# Shaping a nanobody against a hemerythrin-like protein

The surface this nanobody covers is almost entirely helical, with charged side chains set among leucines, histidines and a tyrosine. It belongs to the target, a hemerythrin-like domain-containing protein from Methylomonas denitrificans.

Target sequence: MSKFTWRDDYRVGNDLVDGQHEHLFKLANKVFDAQDKHALKHCLQELFRYVRKHFKDEERLMSQLSYPDYDHHLQLHNEIELKLSKIDAGFKSDQFSITALHTLMNDWLLDHILKDDRSIGEWARKRR

Starting nanobody: EVQLVESGGGLVQAGGSLRLSCVASGIIDPDDTLAWYRQPPGNERDWVATIFEDFTHYADSVKGRFTVSRDNAKNTLYLQMNSLEPEDTATYYCWDFDLNIWGQGTLVTVSS

Computed backbone of the complex, before any changes:
Amino acid sequence: MSKFTWRDDYRVGNDLVDGQHEHLFKLANKVFDAQDKHALKHCLQELFRYVRKHFKDEERLMSQLSYPDYDHHLQLHNEIELKLSKIDAGFKSDQFSITALHTLMNDWLLDHILKDDRSIGEWARKRR
Amino acid sequence: EVQLVESGGGLVQAGGSLRLSCVASGIIDPDDTLAWYRQPPGNERDWVATIFEDFTHYADSVKGRFTVSRDNAKNTLYLQMNSLEPEDTATYYCWDFDLNIWGQGTLVTVSS
């Protein structure tokens, strides 16, 4: 299963957001490197906690900058959190799929970072 | 109302080390994102490092030389600066992103 490789061209141009995005890649890889169910549980909890903090920080940043698409971006965050919550629920009920999580991370979280968050960085630079 | 106060700045020769401290006057949420910024003379404020829990991230210009850490029991954020160069000369500020509060800054001067 492919690892999530951070690349410098993924940067959106905001120091806080870029650092958190890079760390999300590290946390995702820790989940997929977990060797047993105990390690997997702890890595998943760490990833989900950090995703929630990252989204909260990004929402606070958007508010501080008066980002015009705040409501739409907030909806995108809520959709991703719901998908992650369903994966978490599946883990707790022995219906967890590591492949489904990899697909979710690749198709939803990475797309969000690479496409939707870029506008926040561009707006932040204009407001400097 | 929480206030941040930096200390530990001063004059140091190139290659030297300094440890900066940022003490909060009240309790800082352990989940707050904290950061160090610096403002070189005549320039804009530049990001240096960010910490959230035990997760850290650094500007490329300071990676391997600077280490950020926090002590929640003391409400203190630290910046260990090693292998200092004249280009590190700046006023260093701490920032609590969640509260959007800044310290007053501490001046670091690195002489050749």

All structures and outcomes here come from a model's assessment of the interface, and none is measured. Residues are numbered sequentially along each chain, without an antibody numbering scheme.

At the start, the binder's CDR1 loop meets target K53 and D57, its CDR2 lies around target H23, R49 and Y50, and its CDR3 reaches target L16, R60 and L61. Each trial makes one or more swaps in the best design so far and is compared with that design.

## Trial 1: N100L

What happens when N100 in the binder's CDR3 becomes leucine? Computed binding goes down sharply. N100 only grazes target Q64, yet with leucine the model cannot place the binder reliably. So light a contact does not explain the drop, and the starting design stays.

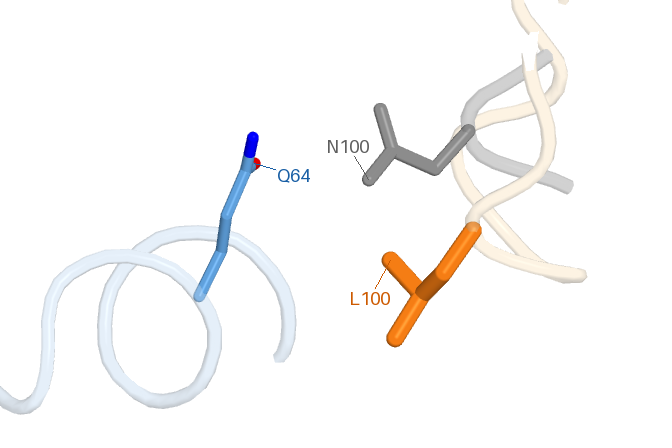
N100L beside target Q64, with the old side chain gray, the new one orange and the target's residues blue, as in all the close-ups. Dashes in these pictures mark polar contacts in a single prediction; the text goes by what most predictions agree on, which may be fewer bonds.

## Trial 2: H57F

How does phenylalanine compare with H57 in CDR2? H57F is predicted to bind more tightly and becomes the best design so far. The histidine rests against target G19, while the phenylalanine also reaches Q20 and H23. Elsewhere, binder T50 gains contact with target L16, and binder F52 with Q20 and H54. Glycine has no side chain, so G19 probably leaves room for a nonpolar group to settle against the helix.

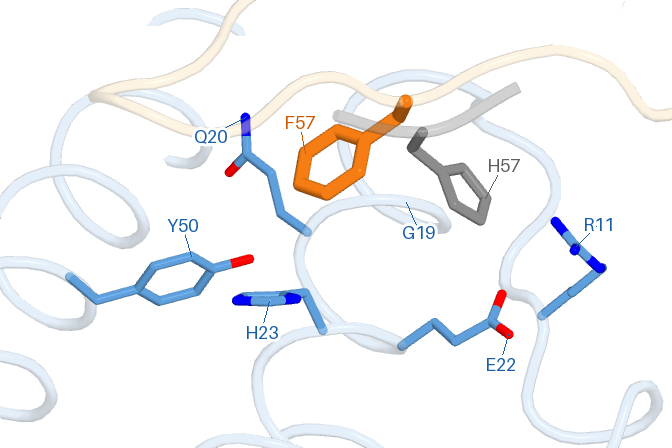
H57F among target G19, Q20, H23 and Y50.

## Trial 3: N100L

With F57 in place, what does N100L do? It scores far below the best design so far and is dropped. The asparagine now lies against target Q64, and leucine again leaves the binding arrangement uncertain. The two are similar in size, which suggests that the polar amide matters, either beside Q64 or in shaping the loop.

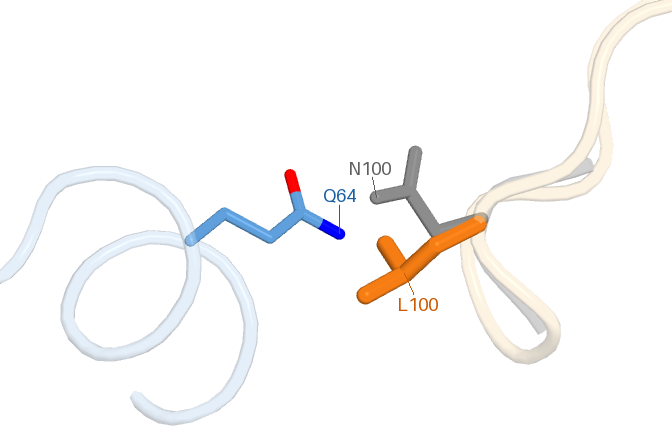
N100L near target Q64, with the variant laid onto the earlier design's pose.

## Trial 4: T33I

What does isoleucine do in place of T33 in CDR1? The variant is expected to be a much weaker binder, so T33 stays. Threonine hydrogen-bonds to target K53 and D57, whereas the isoleucine variant has no dependable modelled position. Isoleucine lacks the hydroxyl and adds bulk, likely a poor trade beside two charged residues.

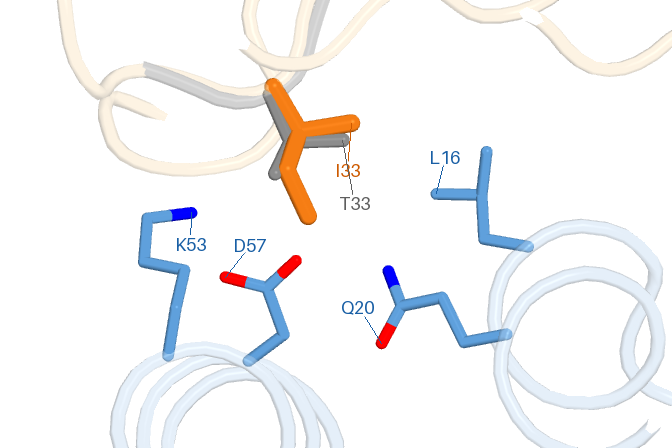
T33I near target L16, Q20, K53 and D57, with the variant overlaid on the earlier design's pose.

## Trial 5: F57Q

How does glutamine fare at CDR2 position 57? Computed binding falls steeply, and F57 is kept. The ring covers target G19, Q20 and H23, but with glutamine the model finds no convincing fit. Although Q20 and H23 are polar, this patch seems to prefer a nonpolar cover to a flexible amide.

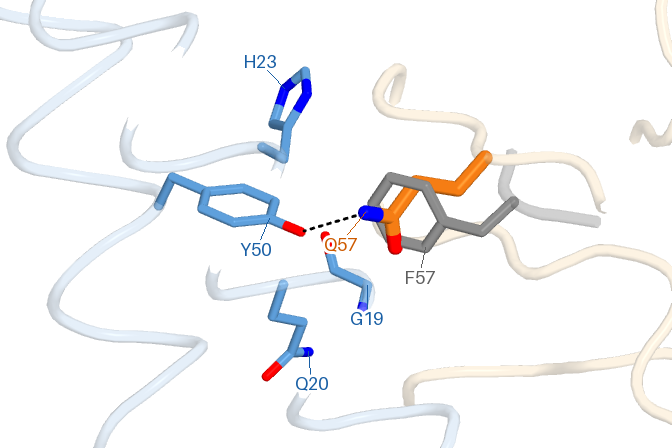
F57Q with target G19, Q20, H23 and Y50.

## Trial 6: F52L

What follows from changing F52 in CDR2 to leucine? F52L is predicted to bind more weakly and is set aside. Phenylalanine touches target Q20, Y50, K53, H54 and D57, while leucine keeps only Q20 and K53. Binder F57 picks up target Y50, but binder T50 and W95 lose target L16, and binder E53 no longer leans on target K53. Leucine may simply be too short to span this site.

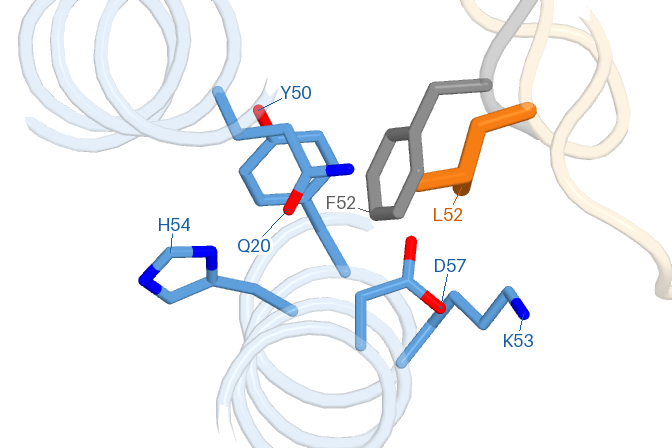
F52L among target Q20, Y50, K53, H54 and D57.

## Trial 7: D31N and D54I

What if D31 in CDR1 becomes asparagine and D54 in CDR2 becomes isoleucine? The pair scores far below the best design so far, and neither is kept. D31 hydrogen-bonds to target K53 through its backbone, and D54 forms a salt bridge with target R49. The variant cannot be placed with confidence. Isoleucine cannot make that salt bridge, a plausible cause, though the two swaps are not separated here.

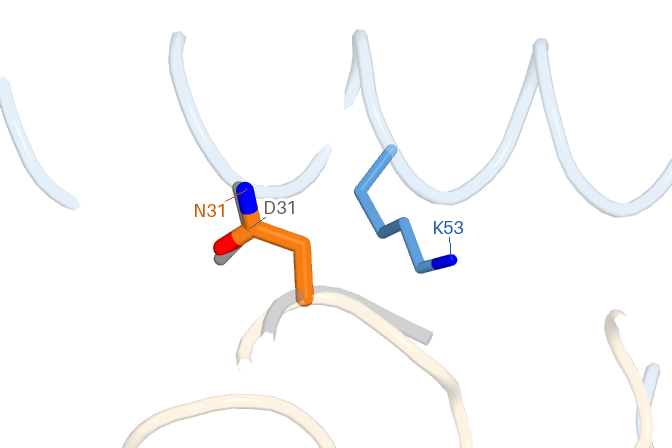
D31N beside target K53.

## Trial 8: F55L and N100Q

How do F55L in CDR2 and N100Q in CDR3 work together? They give a much weaker predicted binder and are discarded. F55 lies against target H23, E46 and Y50, and N100 against Q64. After the swaps, the modelled complex is uncertain. Losing the broad ring could be responsible, as could lengthening the amide side chain.

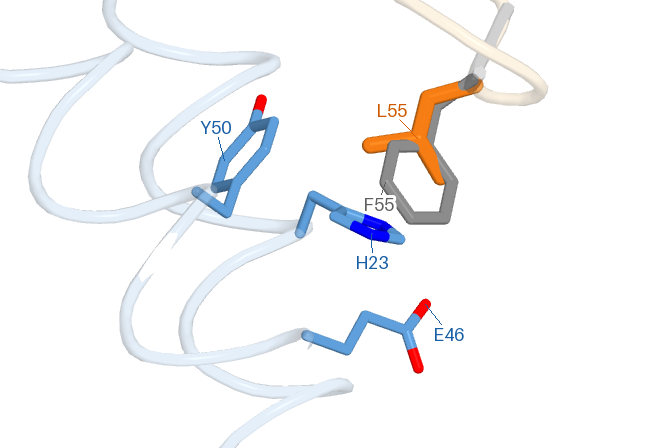
F55L with target H23, E46 and Y50.

## Trial 9: D31G and F57P

What comes of glycine at CDR1 position 31 with proline at CDR2 position 57? Computed binding goes down a long way, so the design is unchanged. No reliable arrangement emerges to replace D31's backbone bond to target K53 or F57's cover over G19, Q20 and H23. Glycine loosens a backbone and proline constrains it, so either might distort its loop.

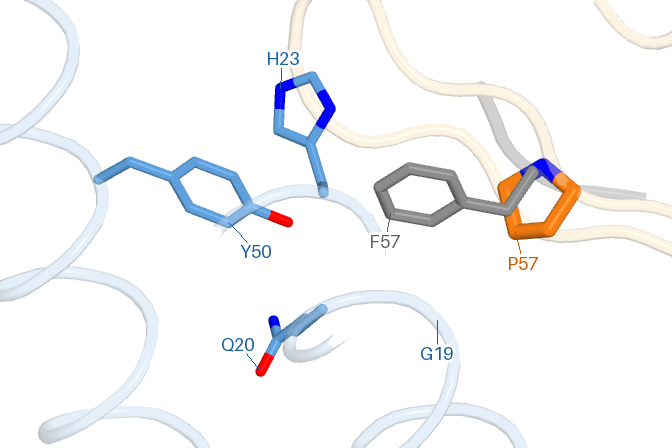
F57P near target G19, Q20, H23 and Y50.

## Trial 10: T33V and F52L

What is the effect of combining T33V in CDR1 with F52L in CDR2? The combination is predicted to bind far more weakly and is dropped, with no trustworthy placement on the target. F52L alone causes a smaller decline, so valine probably adds to the damage. It has threonine's shape but lacks the hydroxyl for bonding to target K53 and D57, which fits the T33I result.

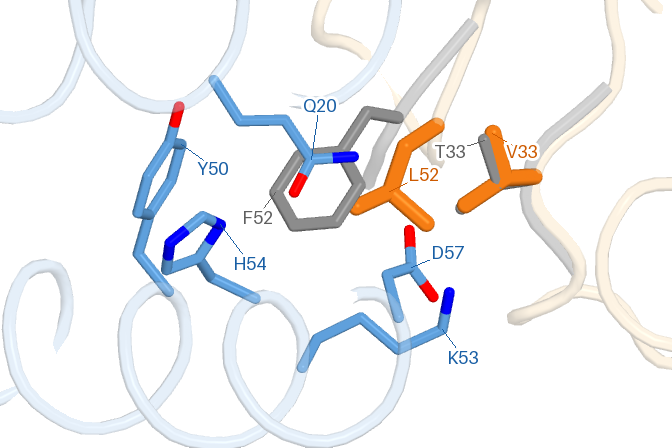
F52L and T33V near target Q20, Y50, K53, H54 and D57, with the variant laid onto the earlier design's pose.

## Trial 11: D98N and N100K

How does CDR3 respond to D98N together with N100K? This variant scores well below the best design so far, a large loss, and neither swap is carried forward. D98 forms salt bridges with target K53 and R60, despite sitting near the like-charged D57, and N100 touches Q64. The model cannot settle where the variant sits. Removing an acid and adding a lysine both make the loop more positive, which may suit K53 and R60 poorly.

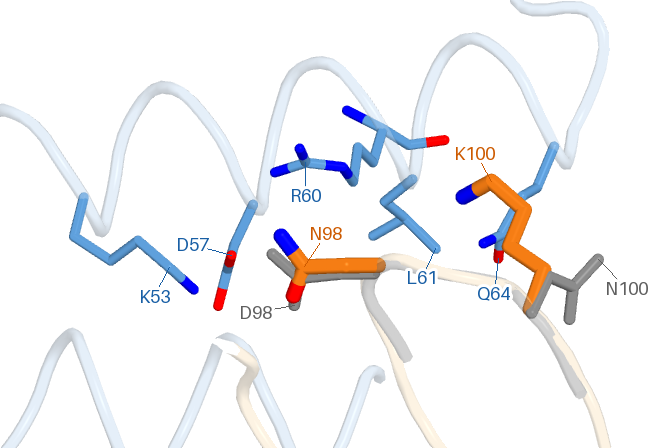
D98N and N100K near target K53, D57, R60, L61 and Q64, with the variant overlaid on the earlier design's pose.

## Trial 12: E53D and D54R

What happens when the CDR2 neighbours E53 and D54 become aspartate and arginine? A much weaker binder is expected, so both original residues stay. Each makes a salt bridge with target R49, and E53 also rests on target K53. The variant's position is unresolved. One swap shortens an acid and the other puts a positive charge near R49, and either could undo the pairing.

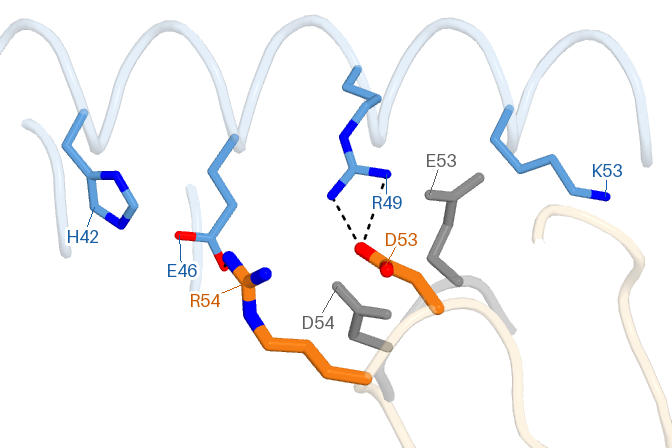
E53D and D54R with target H42, E46, R49 and K53.

## Trial 13: D32E and F55Y

What do two conservative swaps, D32E in CDR1 and F55Y in CDR2, do together? Computed binding drops sharply, and both are left behind. D32 only brushes target K53, while F55 sits against H23, E46 and Y50. The variant has no credible modelled fit. The added hydroxyl might crowd that site, or the longer acid might disturb CDR1, but the contacts do not tell us which.

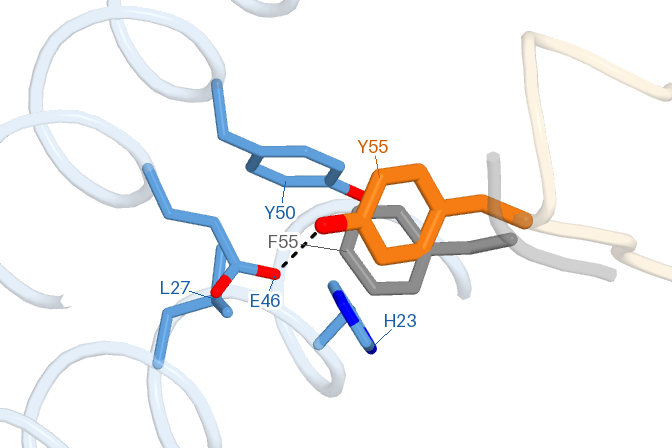
F55Y among target H23, L27, E46 and Y50.

## Trial 14: F52M and F97L

How does the binder fare with F52M in CDR2 and F97L in CDR3? It is predicted to bind more tightly, and both swaps enter the best design so far. M52 keeps target Q20, Y50 and K53 but gives up H54 and D57. L97 keeps target L16, D57 and a backbone hydrogen bond to Q64, while letting go of R60 and L61.

Around them, binder T33 packs against target D57 but loses its bond to K53, binder E53 packs against R49, and binder F57 reaches Y50. The smaller side chains may let their neighbours seat better, and methionine retains the Y50 contact that leucine loses at position 52. Neither swap is tested alone, so the gain belongs to the pair.

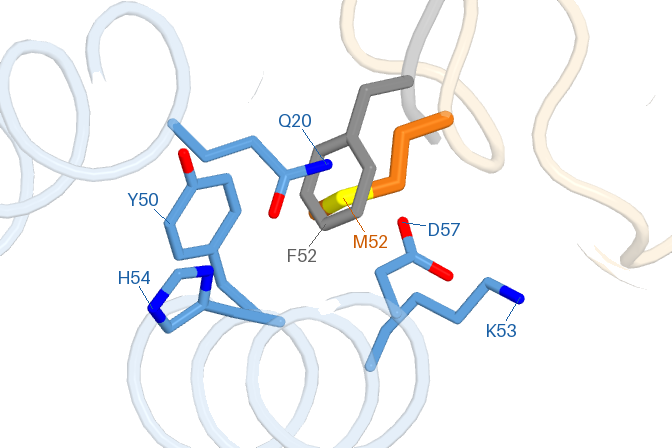
F52M among target Q20, Y50, K53, H54 and D57.

## Trial 15: L97I

What changes when L97 in CDR3 becomes its isomer, isoleucine? L97I scores far below the best design so far, so leucine stays. Isoleucine still touches target L16 but loses D57 and the backbone bond to Q64. Binder T33 regains its bond to target K53 and binder W95 reaches Q64, but binder E53 slips off K53 and binder D54 loses its salt bridge to R49. Unlike leucine and phenylalanine, isoleucine branches right next to the backbone, which may shift the loop and the interface with it.

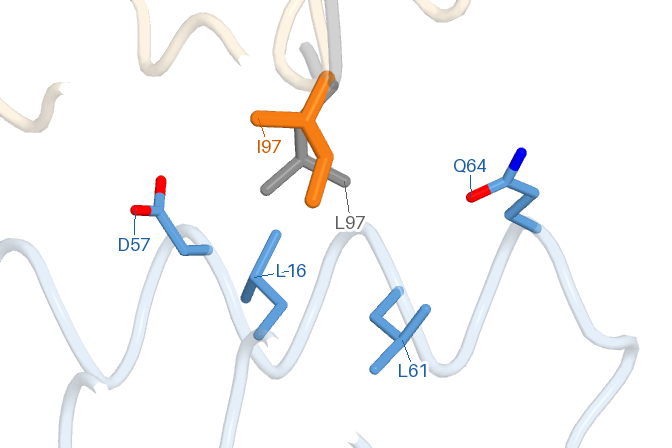
L97I with target L16, D57, L61 and Q64.

## Trial 16: F57I

And how does isoleucine do in place of F57 in CDR2? Computed binding goes up, making this the best design so far. I57 touches the same target residues as the ring: G19, Q20, H23 and Y50. Binder W47 gains target L16 and binder W95 gains L61, although binder F55 loses H23 and binder D60 comes near the like-charged target E22. The site apparently needs no aromatic ring, and a compact nonpolar group may let the tryptophans move closer.

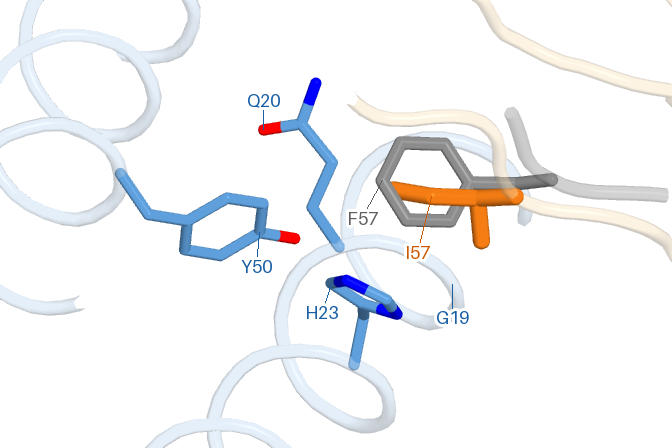
F57I against target G19, Q20, H23 and Y50.

## Trial 17: D31H

What does histidine do in place of D31 in CDR1? Computed binding stays about level, and D31 is retained. Both residues hydrogen-bond to target K53 through the backbone, which likely explains why the side chain can change. Binder E53 loses its salt bridge with target R49, without an evident net cost.

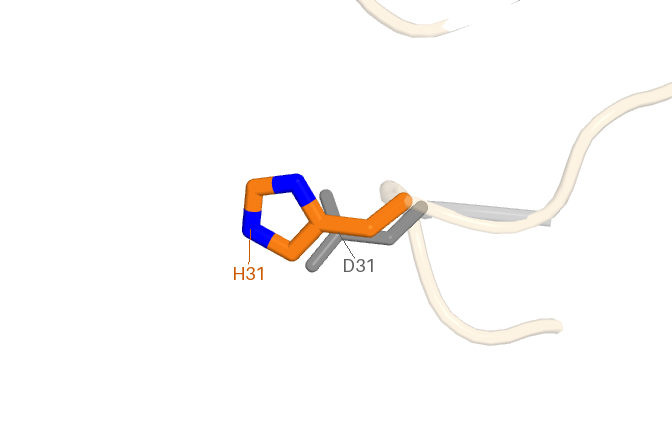
D31H, with no target residue close enough to be drawn.

## The final design

The best design overall comes from trial 16 and differs from the start by F52M, H57I and F97L. It is predicted to bind far more tightly than the starting nanobody, and the model is confident in its interface.

Final sequence: EVQLVESGGGLVQAGGSLRLSCVASGIIDPDDTLAWYRQPPGNERDWVATIMEDFTIYADSVKGRFTVSRDNAKNTLYLQMNSLEPEDTATYYCWDLDLNIWGQGTLVTVSS

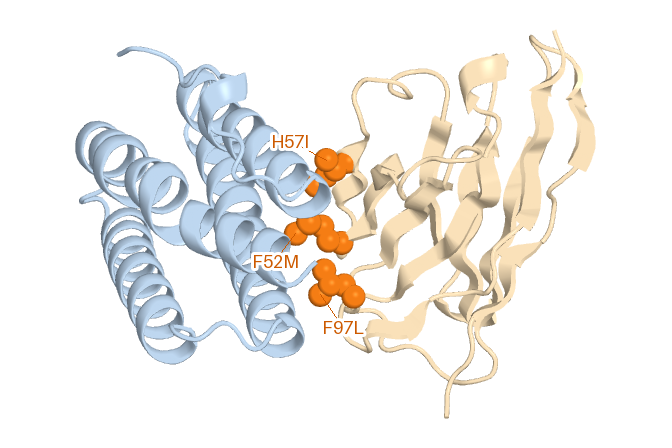
The whole final complex, with the target pale blue, the binder pale orange and the side chains that differ from the start as orange spheres.

## What this target wants from a binder

The predictions favor nonpolar side chains of the right shape over the target's helices. Binder position 57 covers target G19, Q20, H23 and Y50, and does best with isoleucine, followed by phenylalanine. M52, against target Q20, Y50, K53 and H54, is favored in combination with L97, which lies on target L16, D57, R60 and L61. Binder F55 against target Y50, and W47 and W95 against target L16, complete the modelled packing.

Around it, the predictions favor keeping the polar partners: binder T33 for target K53 and D57, binder N100 beside target Q64, and acids at binder positions 53, 54 and 98 for target R49, K53 and R60. The evidence for those acids, and for F55, comes only from modelled contacts and paired swaps. Position 31 bonds through its backbone and tolerates histidine.

The swaps that the predictions most clearly advise against are glutamine at 57, leucine at 52 or 100, and isoleucine at 33 or 97. Adding positive charge near target R49, K53 or R60 also looks unfavorable, though less certainly.